# Editing a minibinder against a DUF4351 domain

An arginine on a loop of the target faces both charges at once: the starting binder offers it a glutamate but also holds an arginine of its own nearby. The target is a DUF4351 domain-containing protein from Cyanophyceae, possibly just one domain of it, and the binder has 65 residues. All structures and binding outcomes here are computed, and none is measured.

Target: MSGVYFLPDGLRAAVVAINQLPVTPETLWFRLLGRGKVQRQAVEELVALPAEDLIRRNVLEIIYRWRISVMAQPELTQDERELIMNLTQAYEEARAQAVQEGVEQGVQLGQRQVVENLLRVRFGSVDEELSRVVDGLLLLSPEEFTPLCLQLSREELLARFAH

Starting binder: SDEFYVILDRDPPSKAEASRALARFFRRRGIRVRERGNVLELGDLVLAPMRLLPNFFAFPIRRRR

Modelled complex:
Amino acid sequence: MSGVYFLPDGLRAAVVAINQLPVTPETLWFRLLGRGKVQRQAVEELVALPAEDLIRRNVLEIIYRWRISVMAQPELTQDERELIMNLTQAYEEARAQAVQEGVEQGVQLGQRQVVENLLRVRFGSVDEELSRVVDGLLLLSPEEFTPLCLQLSREELLARFAH
Amino acid sequence: SDEFYVILDRDPPSKAEASRALARFFRRRGIRVRERGNVLELGDLVLAPMRLLPNFFAFPIRRRR
């Protein structure tokens, strides 16, 4: 594996060059030890893992133990402090991005359901032509698309949004 | 820039035991190692144990200032 250099003769140890590791699931744990972009990308991958994933839980345990240690007795080395601090910051940034993306996706799905239901009530069904109209309407805010869904005829909606 | 770590395959119970194991390895190879607490000095290189999990230790490789 590139970035891993085993020491000879009886010591089961390796020198690991974090920035040289391939970006694969097998290297995720080691890439979390890095800094900057490599570490931030590894944290984003970690946040995407299921809550029961072992690596995800271990990193959270390190952060939890670090917070307790600092509050009661800060006995970490400088390297330990920097690593935990960087992981916490990168994790919070990645988590905020993932939450924001999930919120945006949920809003989009809910708005699509509302628009489709309004058109189905008015016109009986949402066929392929009206489905393209839905896509166009969803580029507008709810304040903008609601009057259009309620007031325009099928032909007016197709003329305005079916391109 | 590159980050270099020495990672031990075994699960030592403490920083002190991790440092002693690594120091013995270097000394068996004829490398002069100075121990200052848990910190290993090898010429210009400084290796201090970093504990990431209860039984997982890594030594970031730094140069002496």
């Amino acid at each position: 594996m590139s970035g891993v250099y085993f020491l000879p003769d009886g010591l089961r140890a390796a020198v690991v060059a974090i920035n040289q590791l391939p970006v694969t699931p097998e290297t995720l744990w080691f890439r979390l030890l890095g800094r900057g972009k490599v570490q931030r990308q590894a944290v984003e991958e970690l946040v995407a893992l299921p809550a029961e994933d072992l690596i995800r839980r271990n990193v959270l345990e390190i952060i939890y133990r670090w917070r307790i240690s600092v509050m009661a007795q800060p006995e970490l080395t400088q390297d330990e402090r920097e690593l935990i601090m960087n992981l916490t910051q990168a994790y919070e940034e990645a988590r905020a991005q993932a939450v924001q993306e999930g919120v945006e996706q949920g809003v989009q799905l809910g708005q699509r359901q509302v628009v489709e239901n309004l058109l189905r009530v008015r016109f009986g069904s949402v066929d392929e032509e009206l489905s393209r109209v839905v896509d166009g309407l969803l580029l507008l805010s709810p304040e903008e698309f609601t009057p259009l869904c309620l007031q325009l005829s099928r032909e007016e909606l197709l003329a305005r949004f079916a391109h | 820039s590159d980050e270099f770590y020495v990672i031990l395959d075994r699960d030592p119970p403490s920083k002190a035991e991790a440092s002693r194991a690594l120091a013995r390895f270097f000394r068996r190879r004829g490398i002069r190692v100075r121990e200052r607490g848990n910190v290993l000095e090898l010429g210009d290189l400084v290796l201090a144990p970093m504990r990431l999990l209860p039984n997982f230790f890594a030594f970031p490789i730094r140069r002496r200032r």

Every edit is to the binder. Each mutant is built from and compared with the baseline, the best design so far.

## p.Tyr5Glu and p.Val6Asn

Tyr5 pairs backbones with target Val16, packs against Ile18 and hydrogen-bonds to the Leu33 backbone, while Val6 only grazes the target. What happens when both turn polar?

Result: The mutant ranks worse and has no reliable pose. A charge probably suits this greasy patch poorly, though Asn6 may contribute.

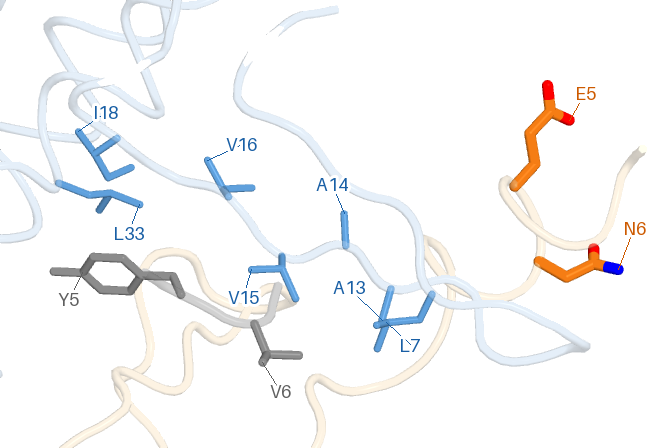
p.Tyr5Glu and p.Val6Asn overlaid on the baseline pose near target Val16, Ile18 and Leu33, with old side chains gray, new ones orange and target residues blue. These views use one predicted model apiece and draw its polar contacts as dashes; the discussion ignores those that don't recur across predictions.

## p.Phe56Leu and p.Arg62Pro

Phe56 brushes target Trp29, and Arg62 forms a salt bridge with target Asp79 while lying near Arg35. How do leucine and proline compare?

Result: Predicted binding is weaker, and the placement is uncertain. Losing the salt bridge is one possible cause.

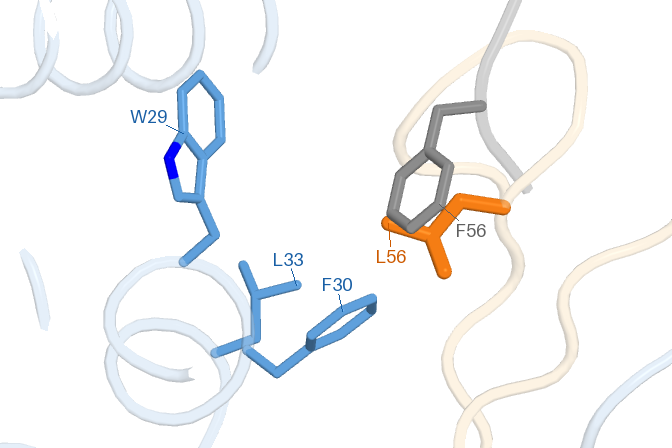
p.Phe56Leu with target Trp29, Phe30 and Leu33.

## p.Ile7Met and p.Leu53Ser

Ile7 pairs backbones with target Ala14 and rests on Val16 and Phe30; Leu53 skims target Arg65. What do methionine and serine do here?

Result: The pair scores below the baseline, without a dependable pose. Flexible methionine may fit the strand less well than branched isoleucine, but serine could also be responsible.

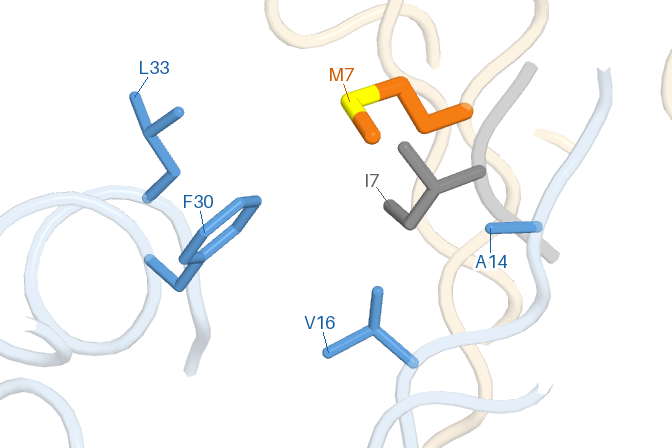
p.Ile7Met with target Ala14, Val16 and Phe30.

## p.Arg62Asp

Arg62 lies between target Arg35 and Asp79. What follows from reversing its charge?

Result: The edit is predicted to weaken binding, and no clear pose emerges. This suggests that pairing with Asp79 matters more than relieving repulsion from Arg35.

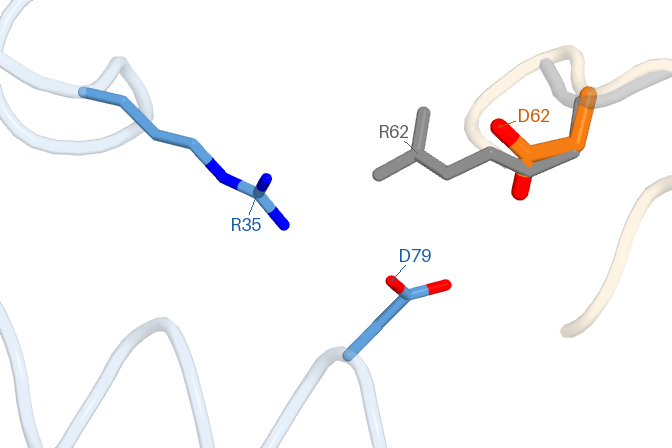
p.Arg62Asp overlaid on the baseline pose, with target Arg35 and Asp79.

## p.Lys15Glu and p.Arg51Met

Lys15 reaches target Glu80 through a salt bridge, and Arg51 through a backbone hydrogen bond. What if both positive charges go?

Result: The edits are predicted to be tolerated, with little change, and the baseline stays. Glu15 sits near the like-charged Glu80, which Met51 only grazes. New contacts, binder Asp2 with target Asn19 and binder Tyr5 packing on target Leu33, may compensate.

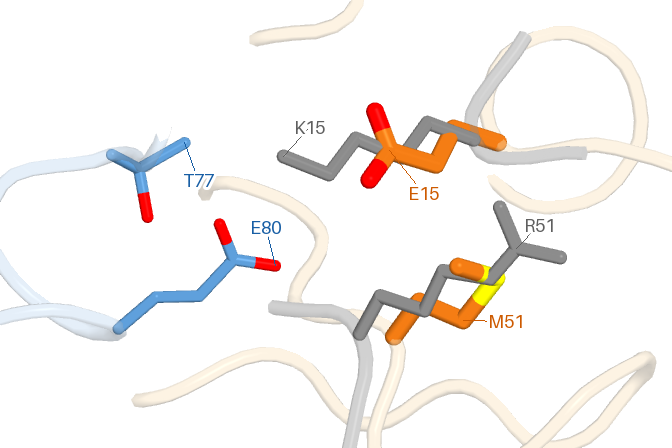
p.Arg51Met and p.Lys15Glu with target Thr77 and Glu80.

## p.Glu3His

Glu3 pairs backbones with target Ile18, packs on it and Arg35, and forms a salt bridge with the latter. How does histidine fare?

Result: It ranks worse, with no trustworthy pose. The ring may fit awkwardly here; the lost charge need not be the cause.

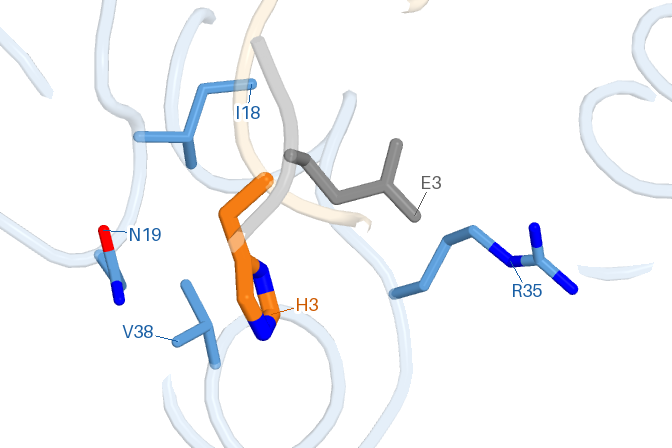
p.Glu3His with target Ile18, Asn19 and Arg35.

## p.Ile7Leu and p.Pro54Leu

Ile7 lies against target Val16 and Phe30, whereas Pro54 has no lasting target contact. What does leucine at both positions bring?

Result: Predicted binding is weaker and the pose unresolved. Isoleucine's shape may matter, or the loop may need its proline.

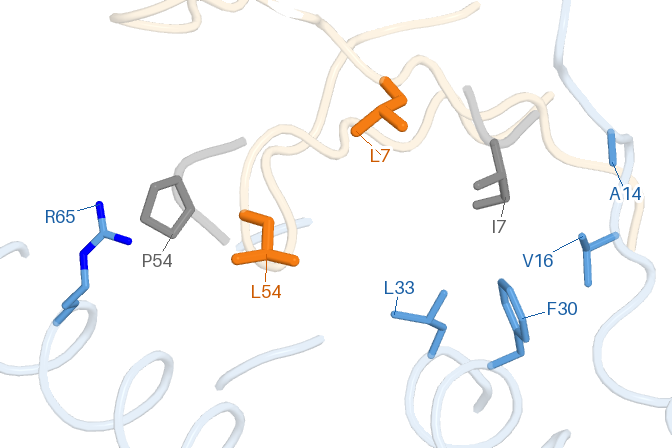
p.Ile7Leu and p.Pro54Leu overlaid on the baseline pose, with target Val16, Phe30 and Arg65.

## p.Phe4Tyr and p.Phe25Tyr

Phe4, on the first strand, covers target Ala17, and Phe25, on the helix, meets target Leu7, Pro8 and Leu11. What does a hydroxyl on each ring do?

Result: The mutant ranks far better and becomes the baseline. Both rings keep their partners, and binder Tyr5 now packs on target Leu33. The hydroxyls may suit partly exposed positions, but the contacts do not explain so large a gain.

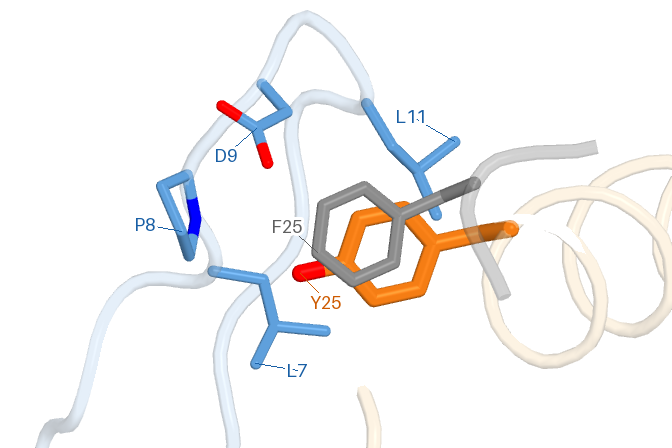
p.Phe25Tyr with target Leu7, Pro8 and Leu11.

## p.Tyr4Leu

Tyr4 rests on target Ala17. How does a side chain without a ring compare?

Result: Leucine scores below the baseline. It still touches Ala17, so a broad ring probably covers this small residue better.

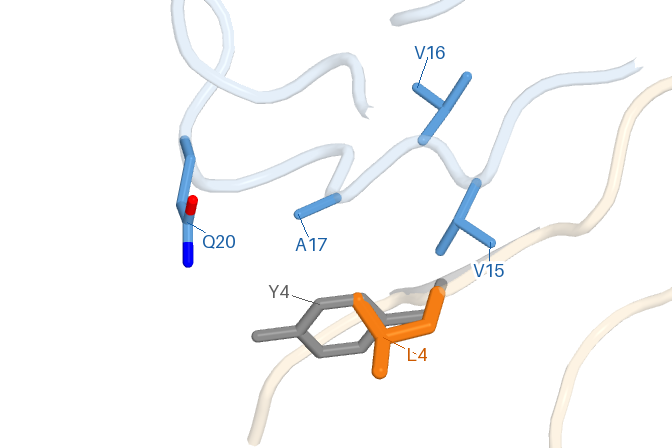
p.Tyr4Leu with target Ala17 and Gln20.

## p.Arg62Tyr

Arg62 still pairs with target Asp79, close to Arg35. What about a neutral hydrogen-bond donor?

Result: This is predicted to weaken binding. Tyr62 hydrogen-bonds to Asp79 and packs on it, and binder Glu3 and Tyr4 gain hydrogen bonds. However, binder Pro60 leaves target Asp79 and binder Tyr5 stops packing on target Leu33. As with proline and aspartate, the missing positive charge may be the cost.

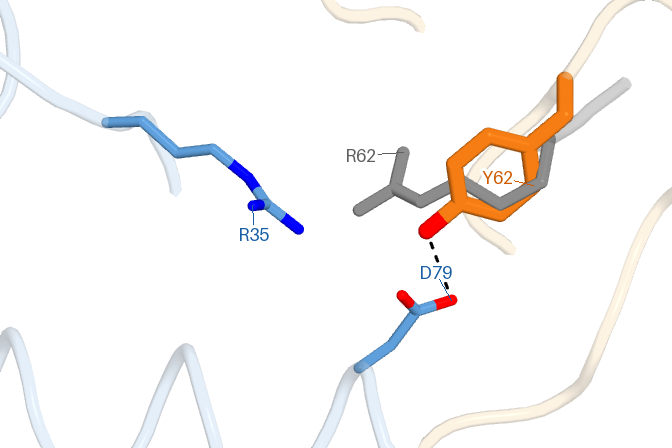
p.Arg62Tyr with target Arg35 and Asp79.

## p.Leu22Pro and p.Arg51Ile

Helical Leu22 grazes target Leu11, and Arg51 now makes its backbone hydrogen bond with target Trp66. What do proline and isoleucine change?

Result: The mutant ranks about level and is not kept. Pro22 packs on Leu11, and Ile51 bonds to target Glu80 instead. Position 51 seems permissive, perhaps because it works through backbone bonding.

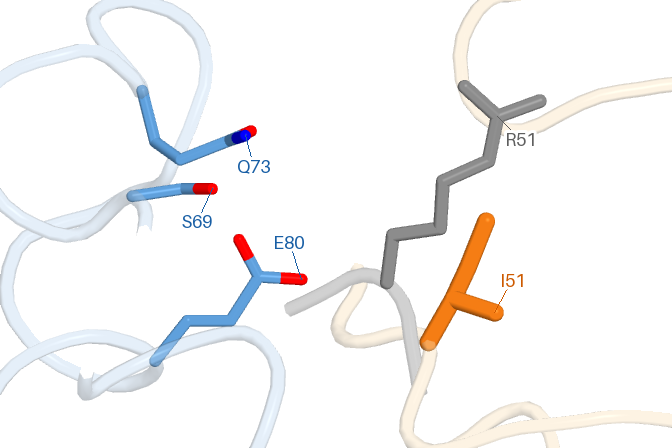
p.Arg51Ile with target Ser69, Gln73 and Glu80.

## p.Pro49Arg and p.Met50Arg

Pro49 brushes target Glu80, while Met50 nestles against Asp79, Glu80 and Leu83. How do arginines fare beside these acids?

Result: They are predicted to be highly damaging, and no reliable pose remains. Methionine's nonpolar packing may matter more than charge matching, though losing the proline could also distort the loop.

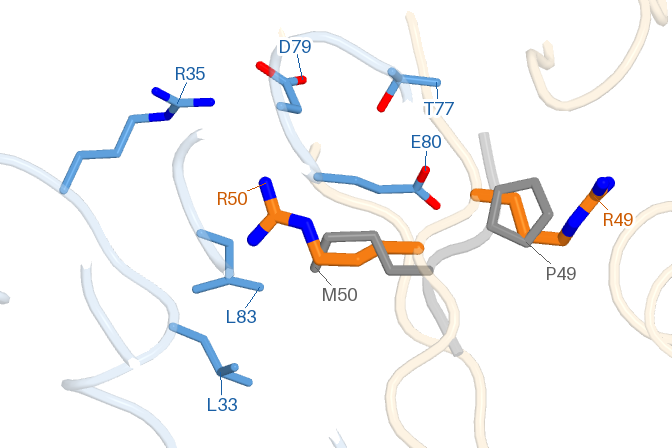
p.Met50Arg and p.Pro49Arg with target Asp79, Glu80 and Leu83.

## p.Asp2Gln and p.Ile7Trp

Asp2 hydrogen-bonds to target Asn19, and Ile7 pairs with target Ala14 and touches Phe30. What do larger side chains do?

Result: The mutant scores far below the baseline and cannot be placed reliably. Tryptophan may be too bulky beside Phe30, although its effect is not isolated.

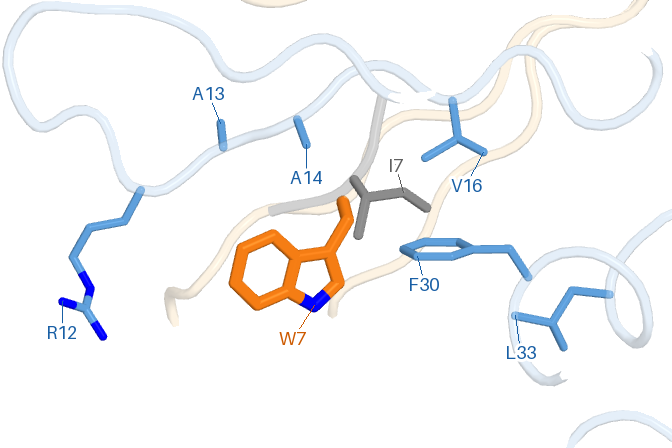
p.Ile7Trp with target Ala14, Val16 and Phe30.

## p.Val6Leu, p.Ile7Asp, p.Arg10Gln and p.Ala21Lys

Ile7 packs on target Phe30. Val6 only skims target Ala14 and Val15, as Arg10 does target Arg12 and Ala21 does target Leu11. What happens when all four change?

Result: Predicted binding is much weaker, with no settled pose. Aspartate against a hydrophobic surface is the likeliest culprit, but any of the edits could contribute.

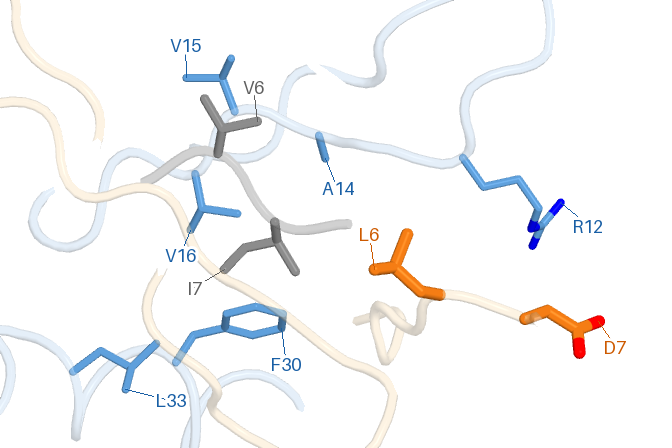
p.Ile7Asp and p.Val6Leu overlaid on the baseline pose, with target Ala14, Val15, Val16 and Phe30.

## p.Tyr5Glu and p.Phe56Leu

Tyr5 contacts target Val16, Ile18 and Leu33, and Phe56 grazes target Trp29. How do these two edits behave together on this baseline?

Result: The combination ranks worse. Glu5 keeps the backbone pairing and packs on target Ile18 and Phe30 but loses Leu33, while Leu56 makes only glancing contacts. The binder's helix trades target Leu11 for Val15 and loses its Glu80 salt bridge. Position 5 again seems to prefer tyrosine to a charge.

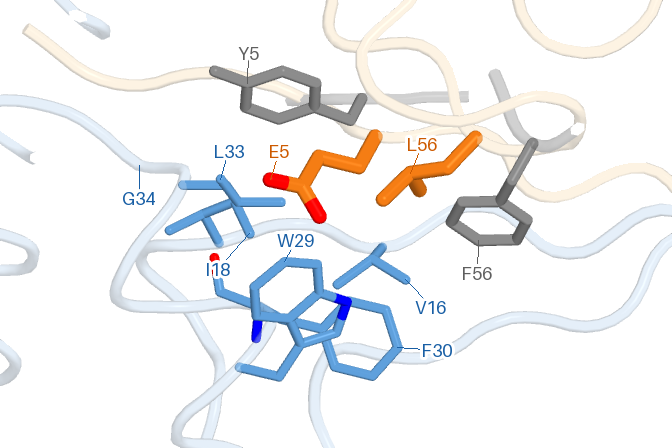
p.Tyr5Glu and p.Phe56Leu with target Ile18, Trp29, Phe30 and Leu33.

## p.Leu8Trp

Leu8, on the first strand, packs against target Leu11. What does a large ring do there?

Result: Predicted binding is weaker. Trp8 touches the same leucine, so the contacts offer no clear explanation.

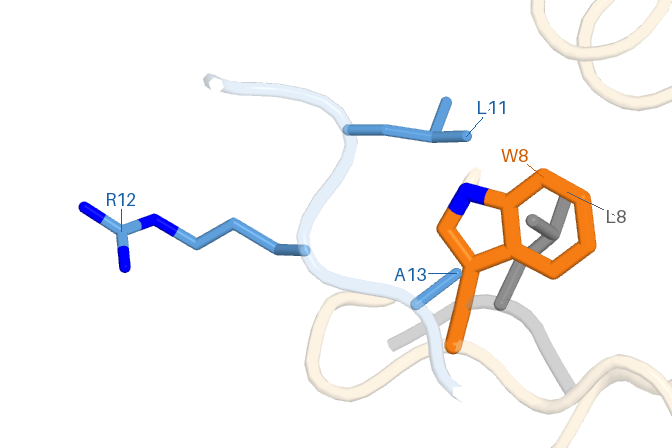
p.Leu8Trp with target Leu11, Arg12 and Ala13.

## p.Glu3Val and p.Leu53Tyr

Glu3 packs on target Ile18, Gly34 and Arg35, with a salt bridge to the last, and Leu53 now rests on target Ile62. How do valine and tyrosine compare?

Result: The pair is predicted to be advantageous and is carried forward. Val3 gives up the salt bridge but keeps the packing and backbone pairing, adding a backbone hydrogen bond with target Asn19. Tyr53 stays on Ile62, and binder Arg62 gains a salt bridge with target Glu82. Compact valine may fit where histidine does not, though Tyr53 could equally supply the gain.

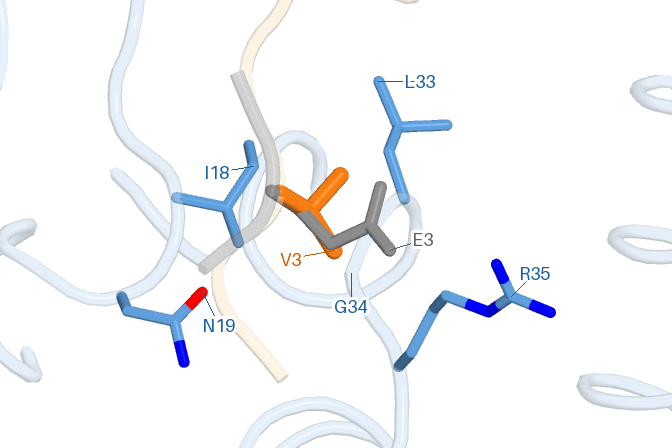
p.Glu3Val with target Ile18, Asn19, Gly34 and Arg35.

## p.Asp9Met

Asp9, in a loop, pairs backbones with target Arg12 and packs against it. What does a nonpolar side chain do here?

Result: Methionine is predicted to strengthen binding and joins the baseline. It keeps those contacts and reaches target Phe6 and Ala13, probably covering surface that aspartate cannot. Binder Tyr53 also picks up target Arg65 and Trp66.

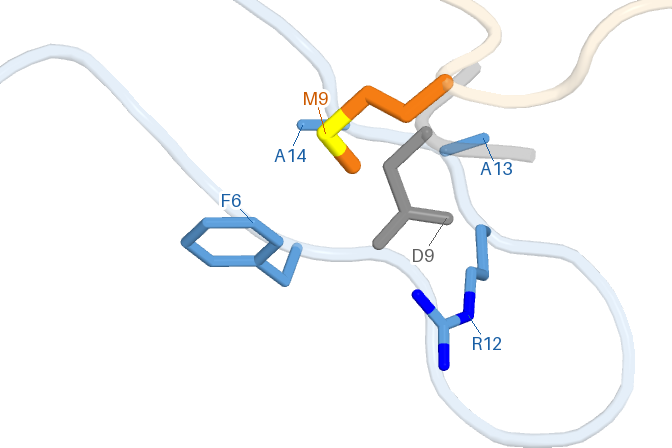
p.Asp9Met with target Phe6, Arg12 and Ala13.

## p.Met9Tyr, p.Arg10Gly, p.Pro13Asp and p.Arg51Gln

Met9 covers target Phe6, Arg12 and Ala13, Arg10 touches target Leu11, Pro13 has no steady partner, and Arg51 makes a backbone bond with target Trp66. How does this set fare?

Result: The mutant scores above the baseline and replaces it. Tyr9 and Gln51 keep their predecessors' contacts, Gly10 grazes Arg12, and Asp13 stays clear. Binder Leu8 moves from target Leu11 to Ala13, Leu52 and Phe56 gain target Trp29 and Phe30 respectively, and Tyr53 loses its recent additions. A ring may suit target Phe6, but no single edit can take the credit.

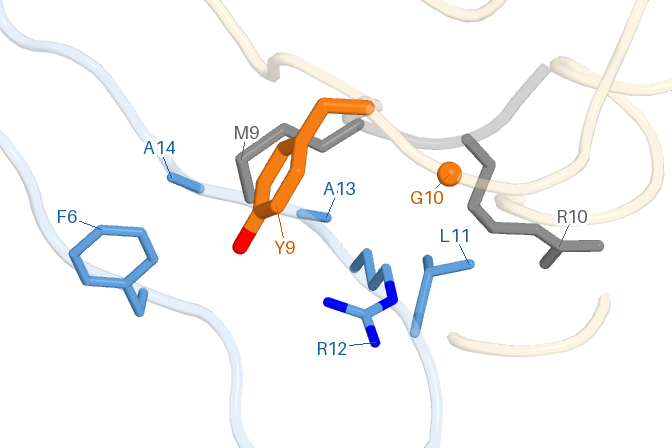
p.Met9Tyr and p.Arg10Gly with target Phe6, Leu11, Arg12 and Ala13.

## What this target wants from a binder

This last baseline is the best design overall, ranking far better than the start with a confidently predicted interface. It carries p.Glu3Val, p.Phe4Tyr, p.Asp9Tyr, p.Arg10Gly, p.Pro13Asp, p.Phe25Tyr, p.Arg51Gln and p.Leu53Tyr.

Final binder: SDVYYVILYGDPDSKAEASRALARYFRRRGIRVRERGNVLELGDLVLAPMQLYPNFFAFPIRRRR

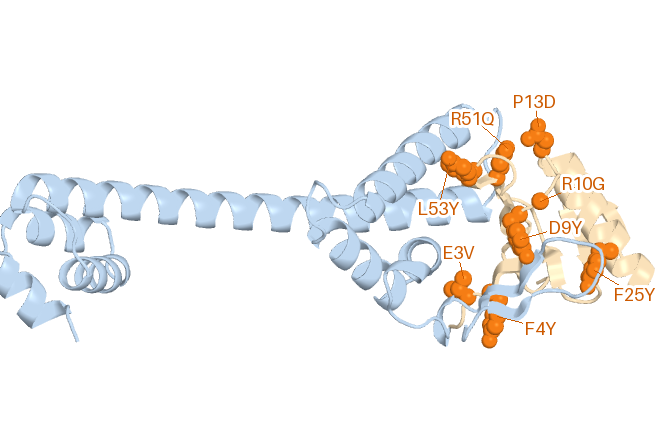
The final complex, with the target pale blue, the binder pale orange and side chains that differ from the start as orange spheres.

The predictions favor backbone pairing of binder positions 3, 5, 7 and 9 with target Ile18, Val16, Ala14 and Arg12. Along that stretch they favor valine at 3, tyrosine at 4 and 5, isoleucine at 7, leucine at 8, and methionine or tyrosine at 9. Binder Tyr25 covers the target loop around Pro8, while Met50, Leu52, Tyr53 and Phe56 pack against the target's helices. Arginine is preferred at 62, facing target Asp79, whereas position 51 accepts varied side chains.

The predictions disfavor histidine at binder position 3, leucine at 4, tryptophan at 8 and loss of the positive charge at 62. Glutamate at 5, replacements for Ile7 and arginines at 49 and 50 also look best avoided, although each is seen only alongside other edits.